# Nanobody designs against a Myxococcia OmpA family protein

The target was an OmpA family protein from Myxococcia, possibly a single domain of it. Its binding site was a mostly helical surface bordered by a loop.

Target sequence: MNRVIRLGVLMLSFMAMNAACAAQGGPDEPEAPGSKNVYFDSAKYEPRGGEDYFELGRVAELMQHDESLHVLVVGHTDSVGSVESNRELAFKRASEIERILNDAVPAARPRTKVAFHGEERPTETNSTKEGRAKNRRVELYFYYLNEGEDEQAKLQSEFNGKLEFRANASASFGG

Starting nanobody (VHH, 113 residues): DVQLQASGGGSVQAGGSLRLSCVASQNLSSLYAVGWYRQVPGSQRERVALIFSTIIDYAGSVEGRFTISRDNAKNSIYLQMNNLKPEDSAVYYCRAVNRNDYWGQGTQVTVSS

This is the structural model for those sequences.
């Protein structure tokens, strides 16, 4: 595994702002944008509204403007409820964001991929209301694919093989 | 770079109506999210209404009374404000977002009892 990816895990809060741009691509290749977040109320899979839609506006512009840009839409929850119900909720959140983006930018459909972590990847403590609210999110990770590159292998490498995709959801939640 | 100019504010009696306008200096169709905010001195700006693509979202305090719209051909964003109340008095700011965040200079709305 790449040392940059391991170092990036420790610096993720800083790299989301700066180092991701510095660590990716050569001088002649475009740098992918930093990640974006959209937030949710407890047990809801529609965005809270307000600022989240302005954030989605920035995402839509990025996807429309750069036809080579891909986005991974990763669903998360806080720790309230069962692990299995939170895996399902996380998938529904990511799927809703996928739907919203694809409706706004139909050309982004083949460049949008849904994944989820449920409650397993908190960014803040689940012990406070404020921390739980920050965990109830969808993260949007941007990336480029080189010609011939295996997209699933790339994404699993960056998430240490822990990433669950739509196929995992079909096997688990309905079916 | 996008510049936004808000207008249409003024003084009105409670129960009255005003229509705010915000003109963009560039093609509004490239701006996926647009909205109106308001601010009373000493407070944070609060969202009043927004449009993202076909999605329209209102603050609960104005839902049913205010209507946001956009006219891309005129590079304009509007806020129709009906049944105004004294608590609607504020400076109203338009906002638009692409990769950057753009704000108008504001227009004062004053609603007297």
């Amino acid at each position: 595994m790449n040392r940059v990816i391991r170092l990036g895990v420790l610096m993720l809060s800083f790299m989301a702002m700066n180092a991701a741009c510095a660590a990716q691509g050569g001088p002649d290749e475009p740098e992918a944008p930093g990640s974006k977040n959209v937030y949710f109320d407890s047990a809801k899979y529609e965005p809270r509204g307000g600022e989240d839609y302005f954030e989605l506006g920035r995402v839509a512009e990025l996807m429309q403007h750069d036809e080579s840009l891909h986005v991974l839409v990763v669903g998360h929850t806080d720790s309230v409820g069962s692990v299995e119900s939170n895996r399902e909720l996380a998938f529904k959140r990511a799927s809703e964001i996928e739907r919203i983006l694809n409706d706004a930018v139909p050309a982004a459909r083949p460049r949008t991929k849904v994944a989820f972590h449920g409650e397993e990847r908190p960014t803040e403590t689940n012990s406070t209301k404020e921390g739980r609210a920050k965990n109830r999110r969808v993260e949007l990770y941007f990336y480029y694919l080189n010609e011939g590159e295996d997209e699933q292998a790339k994404l699993q490498s960056e998430f240490n093989g822990k990433l669950e995709f739509r196929a995992n959801a079909s096997a688990s939640f309905g079916g | 770079d996008v510049q936004l100019q808000a207008s249409g504010g003024g003084s009105v009696q409670a129960g009255g109506s005003l229509r705010l306008s915000c003109v963009a200096s560039q093609n509004l169709s490239s701006l996926y999210a647009v909205g109106w905010y308001r601010q009373v001195p000493g407070s944070q700006r609060e969202r009043v209404a927004l449009i993202f693509s076909t999605i329209i979202d209102y603050a609960g305090s104005v839902e049913g009374r205010f209507t946001i719209s956009r006219d891309n051909a005129k590079n304009s964003i509007y806020l129709q404000m009906n049944n105004l109340k004294p608590e609607d008095s504020a400076v109203y700011y338009c906002r638009a977002v692409n990769r950057n965040d753009y704000w108008g200079q504001g227009t004062q709305v004053t609603v007297s009892s």

The target's side of the site ran from loop residues Gly49 and Gly50 along the helix carrying Glu51, Tyr53, Phe54, Gly57, Arg58 and Glu61, and across to Ile100 and Ala104. Numbering is sequential along each chain, with no antibody scheme.

All structures and binding outcomes here were predicted by computer, and none was measured. Each design was made from the best one so far, the parent, and compared with it.

## CDR1 and CDR2 along the helix

The first design combined Tyr32→Phe, Ala33→Trp and Asp57→Ile. Binder Tyr32 had lain across the target helix and hydrogen-bonded to its Gln64, Ala33 had rested on target Phe54, and Asp57 had grazed the glycine loop. The result was a large predicted loss. No reliable pose emerged. Tryptophan may have crowded Phe54, but no single edit could be blamed.

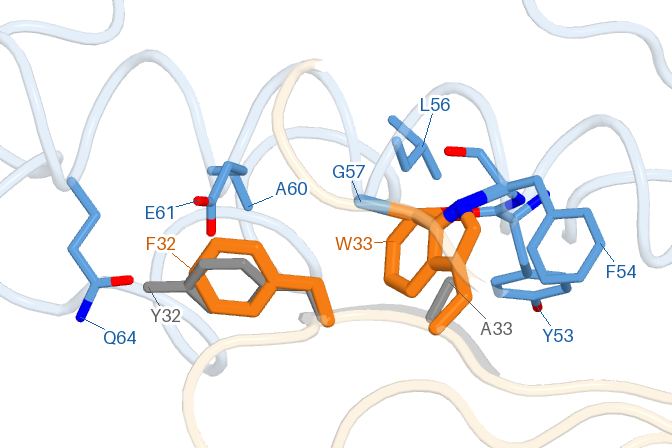
Tyr32→Phe and Ala33→Trp near target Phe54, Glu61 and Gln64, with old side chains gray, new ones orange and target residues blue. Dashes in these pictures mark polar contacts in a single prediction; some don't hold up in repeat predictions, and the text doesn't count them.

Ser53→Asn changed a CDR2 residue that sat against target Ala104. It brought a predicted gain and became the parent. Asparagine touched the same alanine, so the contacts left the gain unexplained, though the larger side chain may have fitted more snugly.

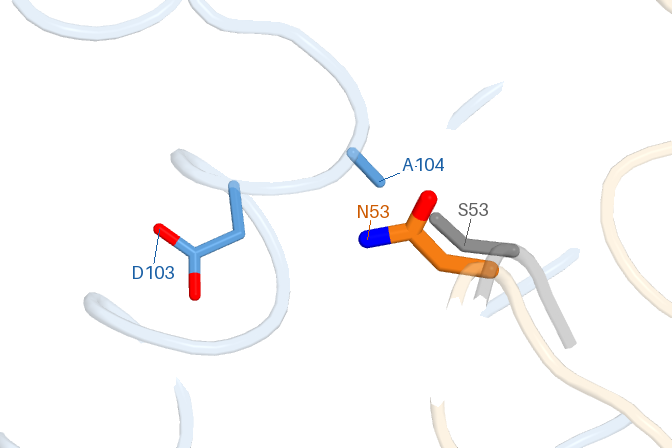
Ser53→Asn beside target Asp103 and Ala104.

Ile55→Lys replaced a side chain nestled against target Tyr53 and Ile100. A predicted loss followed, and the edit was dropped. Lysine kept Tyr53 but not Ile100, and binder Phe52 slipped off target Ala60. A flexible, charged chain was probably a poor match for this hydrophobic patch.

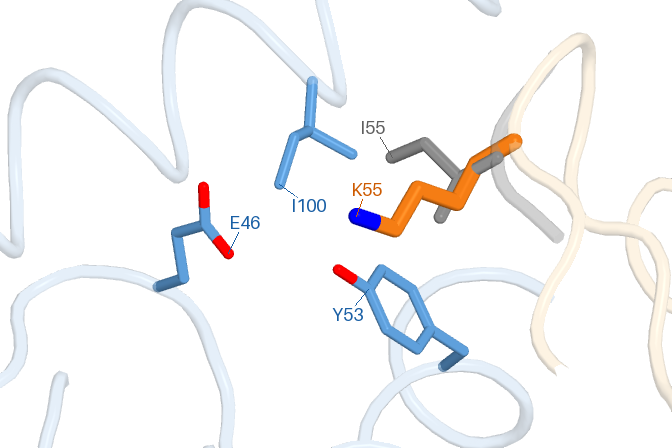
Ile55→Lys with target Glu46, Tyr53 and Ile100.

## The CDR3 tip

Arg99→Tyr altered a residue that, in the parent, lay on target Glu61, Leu62 and His65. This was a predicted loss, so arginine stayed. Tyrosine retained Glu61 and hydrogen-bonded to His65, but left Leu62. The new bond evidently did not ensure a better fit, and the cause was unclear.

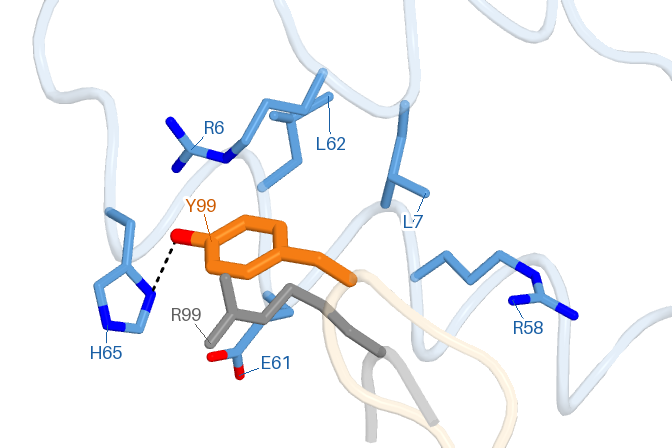
Arg99→Tyr with target Arg58, Glu61, Leu62 and His65.

Next door, Asn98→Asp put a negative charge on a residue touching target Glu61. Predicted binding was essentially unchanged, and the parent stood. Aspartate still met Glu61, while binder Phe52 lost target Ala60. The position seemed to tolerate an acid, perhaps because water screened the charges.

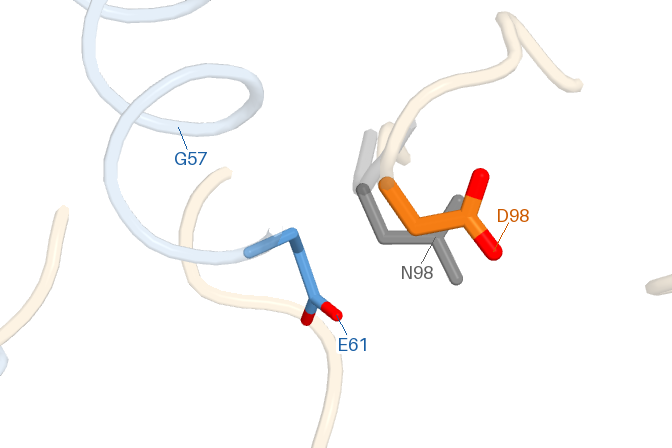
Asn98→Asp near target Gly57 and Glu61.

## Around the target's hydrophobic patches

Tyr32→Ser removed a ring that spanned target Gly57, Ala60, Glu61, Gln64, Ala104 and Val105. The design was set aside with a predicted loss. Serine reached only Gly57, hydrogen-bonding to its backbone. Glycine and alanine leave a shallow surface on a helix, and one polar bond probably could not replace a ring covering it.

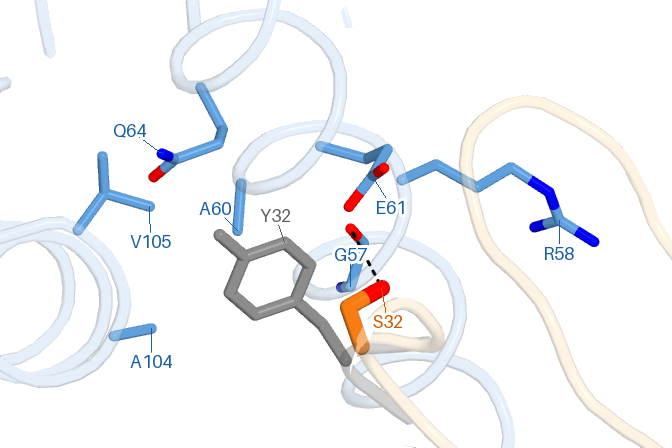
Tyr32→Ser with target Gly57, Ala60, Glu61, Gln64, Ala104 and Val105.

Ile55→Val trimmed one carbon from the side chain touching target Tyr53 and Ile100. It gave a predicted loss and was not kept. Like lysine, valine held Tyr53 and missed Ile100, suggesting that the spot needed enough hydrophobic reach to bridge both.

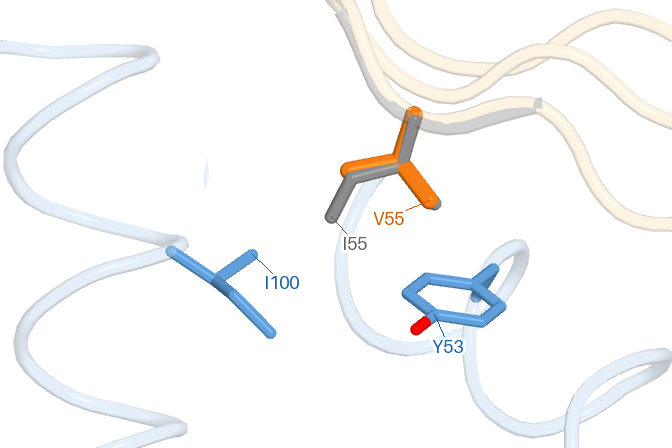
Ile55→Val with target Tyr53 and Ile100.

Another design joined Ala33→Ile, Ile55→Trp and Asp57→Val. In the parent, Ala33 met target Phe54, Ile55 bridged target Tyr53 and Ile100, and Asp57 hydrogen-bonded to the backbone of target Gly50. The predicted loss was large, and all three were discarded. The nanobody settled in a different pose, with Ile33 on target Tyr53 and Val57 on target Gly57. Trp55 lay along the helix from Phe54 to Glu61, hydrogen-bonding to Glu61 and the Gly57 backbone. Added bulk or the lost Gly50 bond may have undone the original fit.

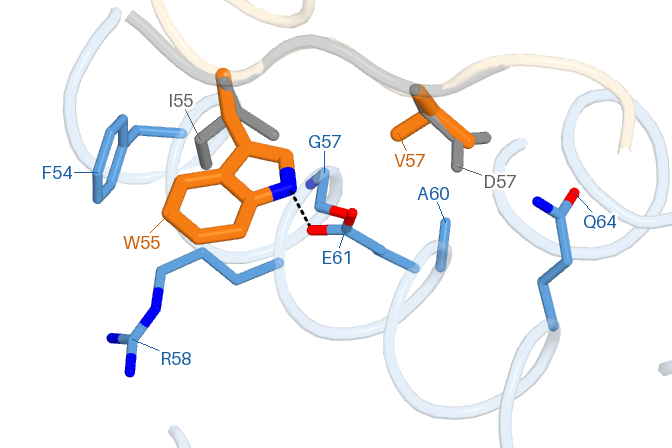
Ile55→Trp and Asp57→Val near target Phe54, Gly57, Arg58 and Glu61, with the old binder laid onto the new pose.

## CDR3 and the neighbouring loops

Arg99→Gly deleted the side chain resting on target Glu61, Leu62 and His65. Predicted binding held about level, and the parent was retained. Glycine only brushed target Arg58 and Glu61, so the arginine's contacts apparently contributed little on balance.

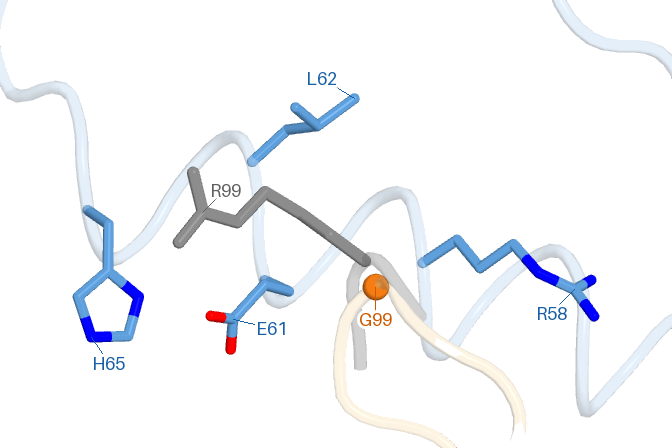
Arg99→Gly with target Arg58, Glu61, Leu62 and His65.

Phe52→Ala, Arg99→Ser and Asp101→Pro came together. Binder Phe52 had sat among target Tyr53, Leu56, Gly57, Ala60, Ile100 and Ala104. Arg99 had lain by target Glu61, and Asp101 had formed a salt bridge with target Arg58. A large predicted loss ruled the design out. It had no dependable pose. Since position 99 had tolerated glycine, the missing ring and the proline were likelier causes, though neither was tested alone.

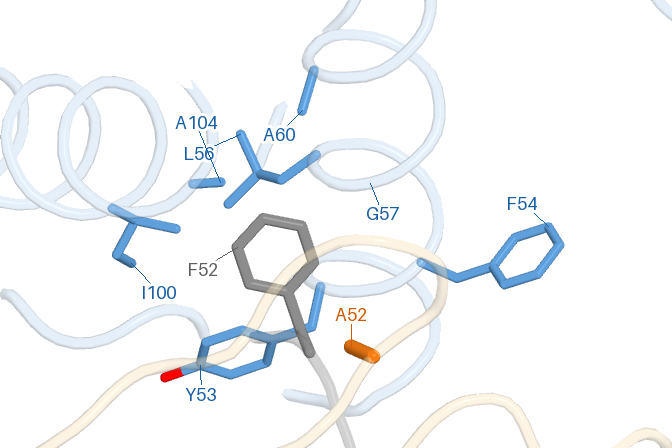
Phe52→Ala with target Tyr53, Leu56, Gly57, Ala60, Ile100 and Ala104.

Val34→Tyr, Arg95→Tyr and Val97→Leu enlarged or reshaped three residues around target Phe54. Val34 had skimmed it, while Arg95 and Val97 had pressed against it. Arg95 had also formed a salt bridge with target Glu51, and Val97 had touched target Arg58. This too ended in a large predicted loss and was abandoned. The binder could not be placed with confidence, possibly because of crowding, the broken salt bridge or both.

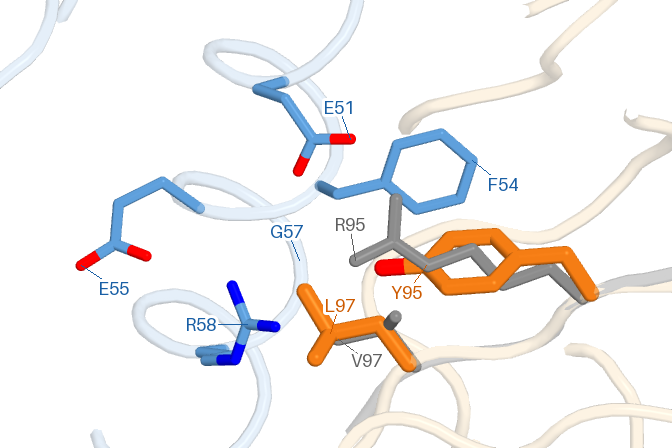
Arg95→Tyr and Val97→Leu near target Glu51, Phe54 and Arg58, with the variant laid onto the earlier design's pose.

The next design carried Tyr32→Asp, Asp57→Glu and Arg99→Lys. These replaced the ring across the target helix, the hydrogen-bond partner of target Gly50, and the side chain on target Glu61, Leu62 and His65. The set produced a predicted loss and went no further. Asp32 gave up the ring's packing and sat near the like-charged target Glu61, which Lys99 scarcely reached. Glu57 kept the Gly50 bond and added target Gly49 and Tyr53. Binder Leu31 picked up target Gln64, Ala104 and Val105, while Phe52 lost Ala104. The serine result made position 32 a plausible culprit, without isolating it.

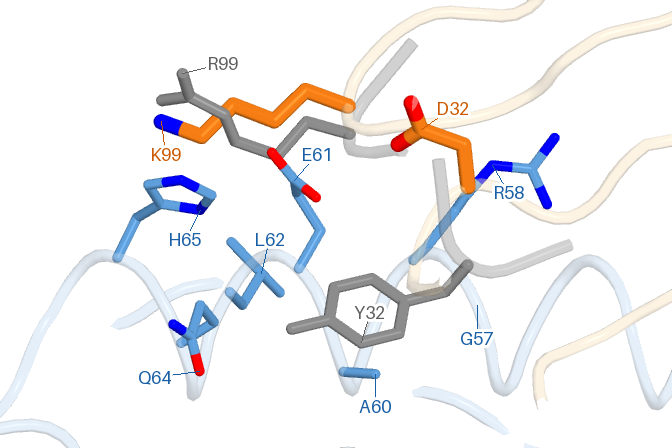
Tyr32→Asp and Arg99→Lys with target Gly57, Glu61, Leu62, Gln64 and His65.

## Around target Phe54 and Arg58

Val97→Asn made a polar residue of one that packed against target Phe54 and Arg58. The outcome was a predicted gain, and this design took over as parent. Asparagine left Arg58 but stayed on Phe54 and hydrogen-bonded to its backbone. That bond probably outweighed the packing given up, which included binder Tyr32 on target Gln64 and Ala104, and binder Arg47 on target Gly50.

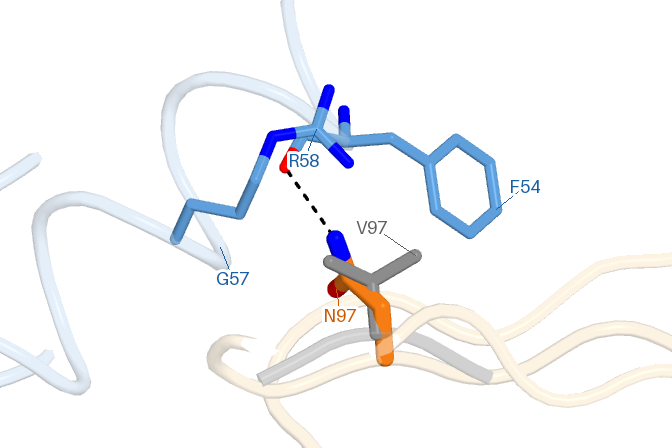
Val97→Asn with target Phe54, Gly57 and Arg58.

Asp101→Asn neutralised a residue that now only grazed target Phe54 and Arg58. It registered a predicted loss, so aspartate remained. Asparagine stayed at the fringe of Arg58, and binder Tyr32 regained target Ala104. Charges attract without close packing, so the acid had probably still been helping near Arg58.

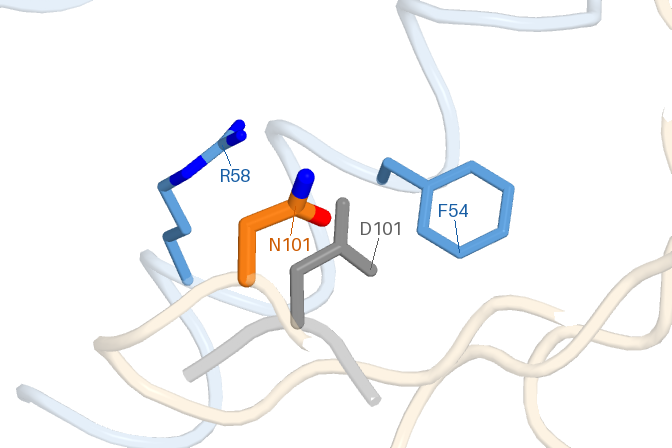
Asp101→Asn with target Phe54 and Arg58.

Leu50→Val was combined with Asn98→Asp and Arg99→Tyr. Binder Leu50 had covered target Gly50, Tyr53 and Phe54, Asn98 had touched target Glu61, and Arg99 by then only skirted target Arg58, Glu61 and Leu62. Together they yielded a predicted gain, and all three were kept. Val50 held both aromatic rings but released Gly50, which binder Arg47 took up again. Binder Asp57 gained target Gly49 and Tyr53. Tyr99 packed against Arg58, Glu61 and Leu62, while Asp98 stayed on Glu61 despite their like charges. In the earlier parent, Asp98 alone had been neutral and Tyr99 alone a predicted loss. The smaller valine or the altered CDR3 may have allowed closer seating, but the credit could not be divided.

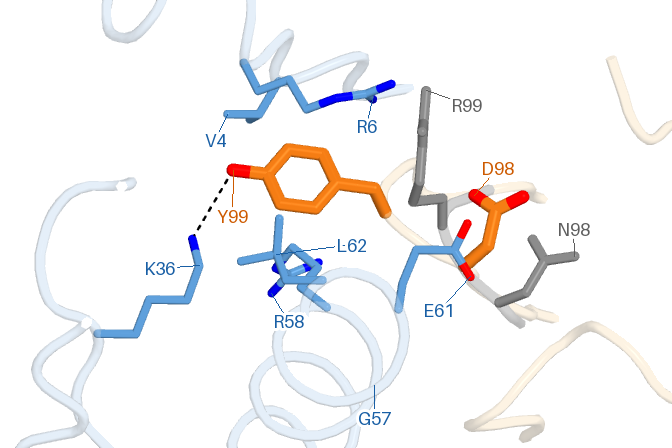
Arg99→Tyr and Asn98→Asp near target Arg58, Glu61 and Leu62.

## What the target wanted

That design was the best overall, with a confidently modelled interface and a large predicted gain over the start. It carried Leu50→Val, Ser53→Asn, Val97→Asn, Asn98→Asp and Arg99→Tyr.

Final sequence: DVQLQASGGGSVQAGGSLRLSCVASQNLSSLYAVGWYRQVPGSQRERVAVIFNTIIDYAGSVEGRFTISRDNAKNSIYLQMNNLKPEDSAVYYCRANDYNDYWGQGTQVTVSS

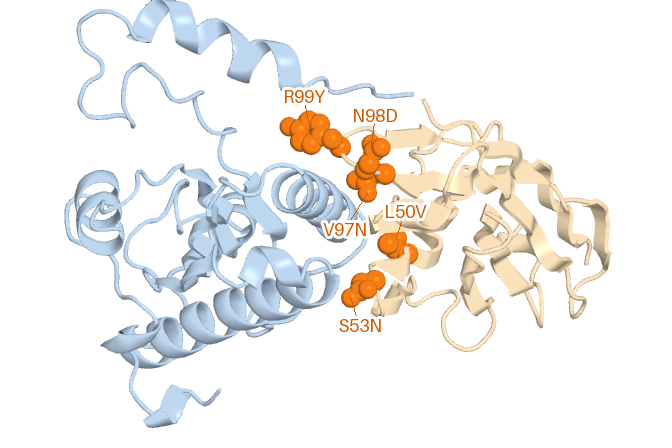
The whole final complex, with the target pale blue, the binder pale orange and side chains that differ from the start as orange spheres.

The predictions favored broad, nonpolar cover of the helix, with binder Tyr32 over target Gly57 and Ala60, and binder Ile55 bridging target Tyr53 and Ile100. They also favored Asn53 beside target Ala104, Asn97 bonding to the target Phe54 backbone, and an acid at 101 facing target Arg58.

The best design also kept Phe52 in the hydrophobic patch, a small Ala33 on target Phe54, Asp57 bonded to target Gly50, and Tyr37 and Arg95 paired with target Glu51. None of these was edited alone. Binder position 98 accepted an amide or an acid, while the value of tyrosine at 99 appeared to depend on its surroundings.

The predictions argued against small polar residues at binder position 32, a shorter or charged side chain at 55, neutralising 101, and adding bulk at several positions at once near target Phe54.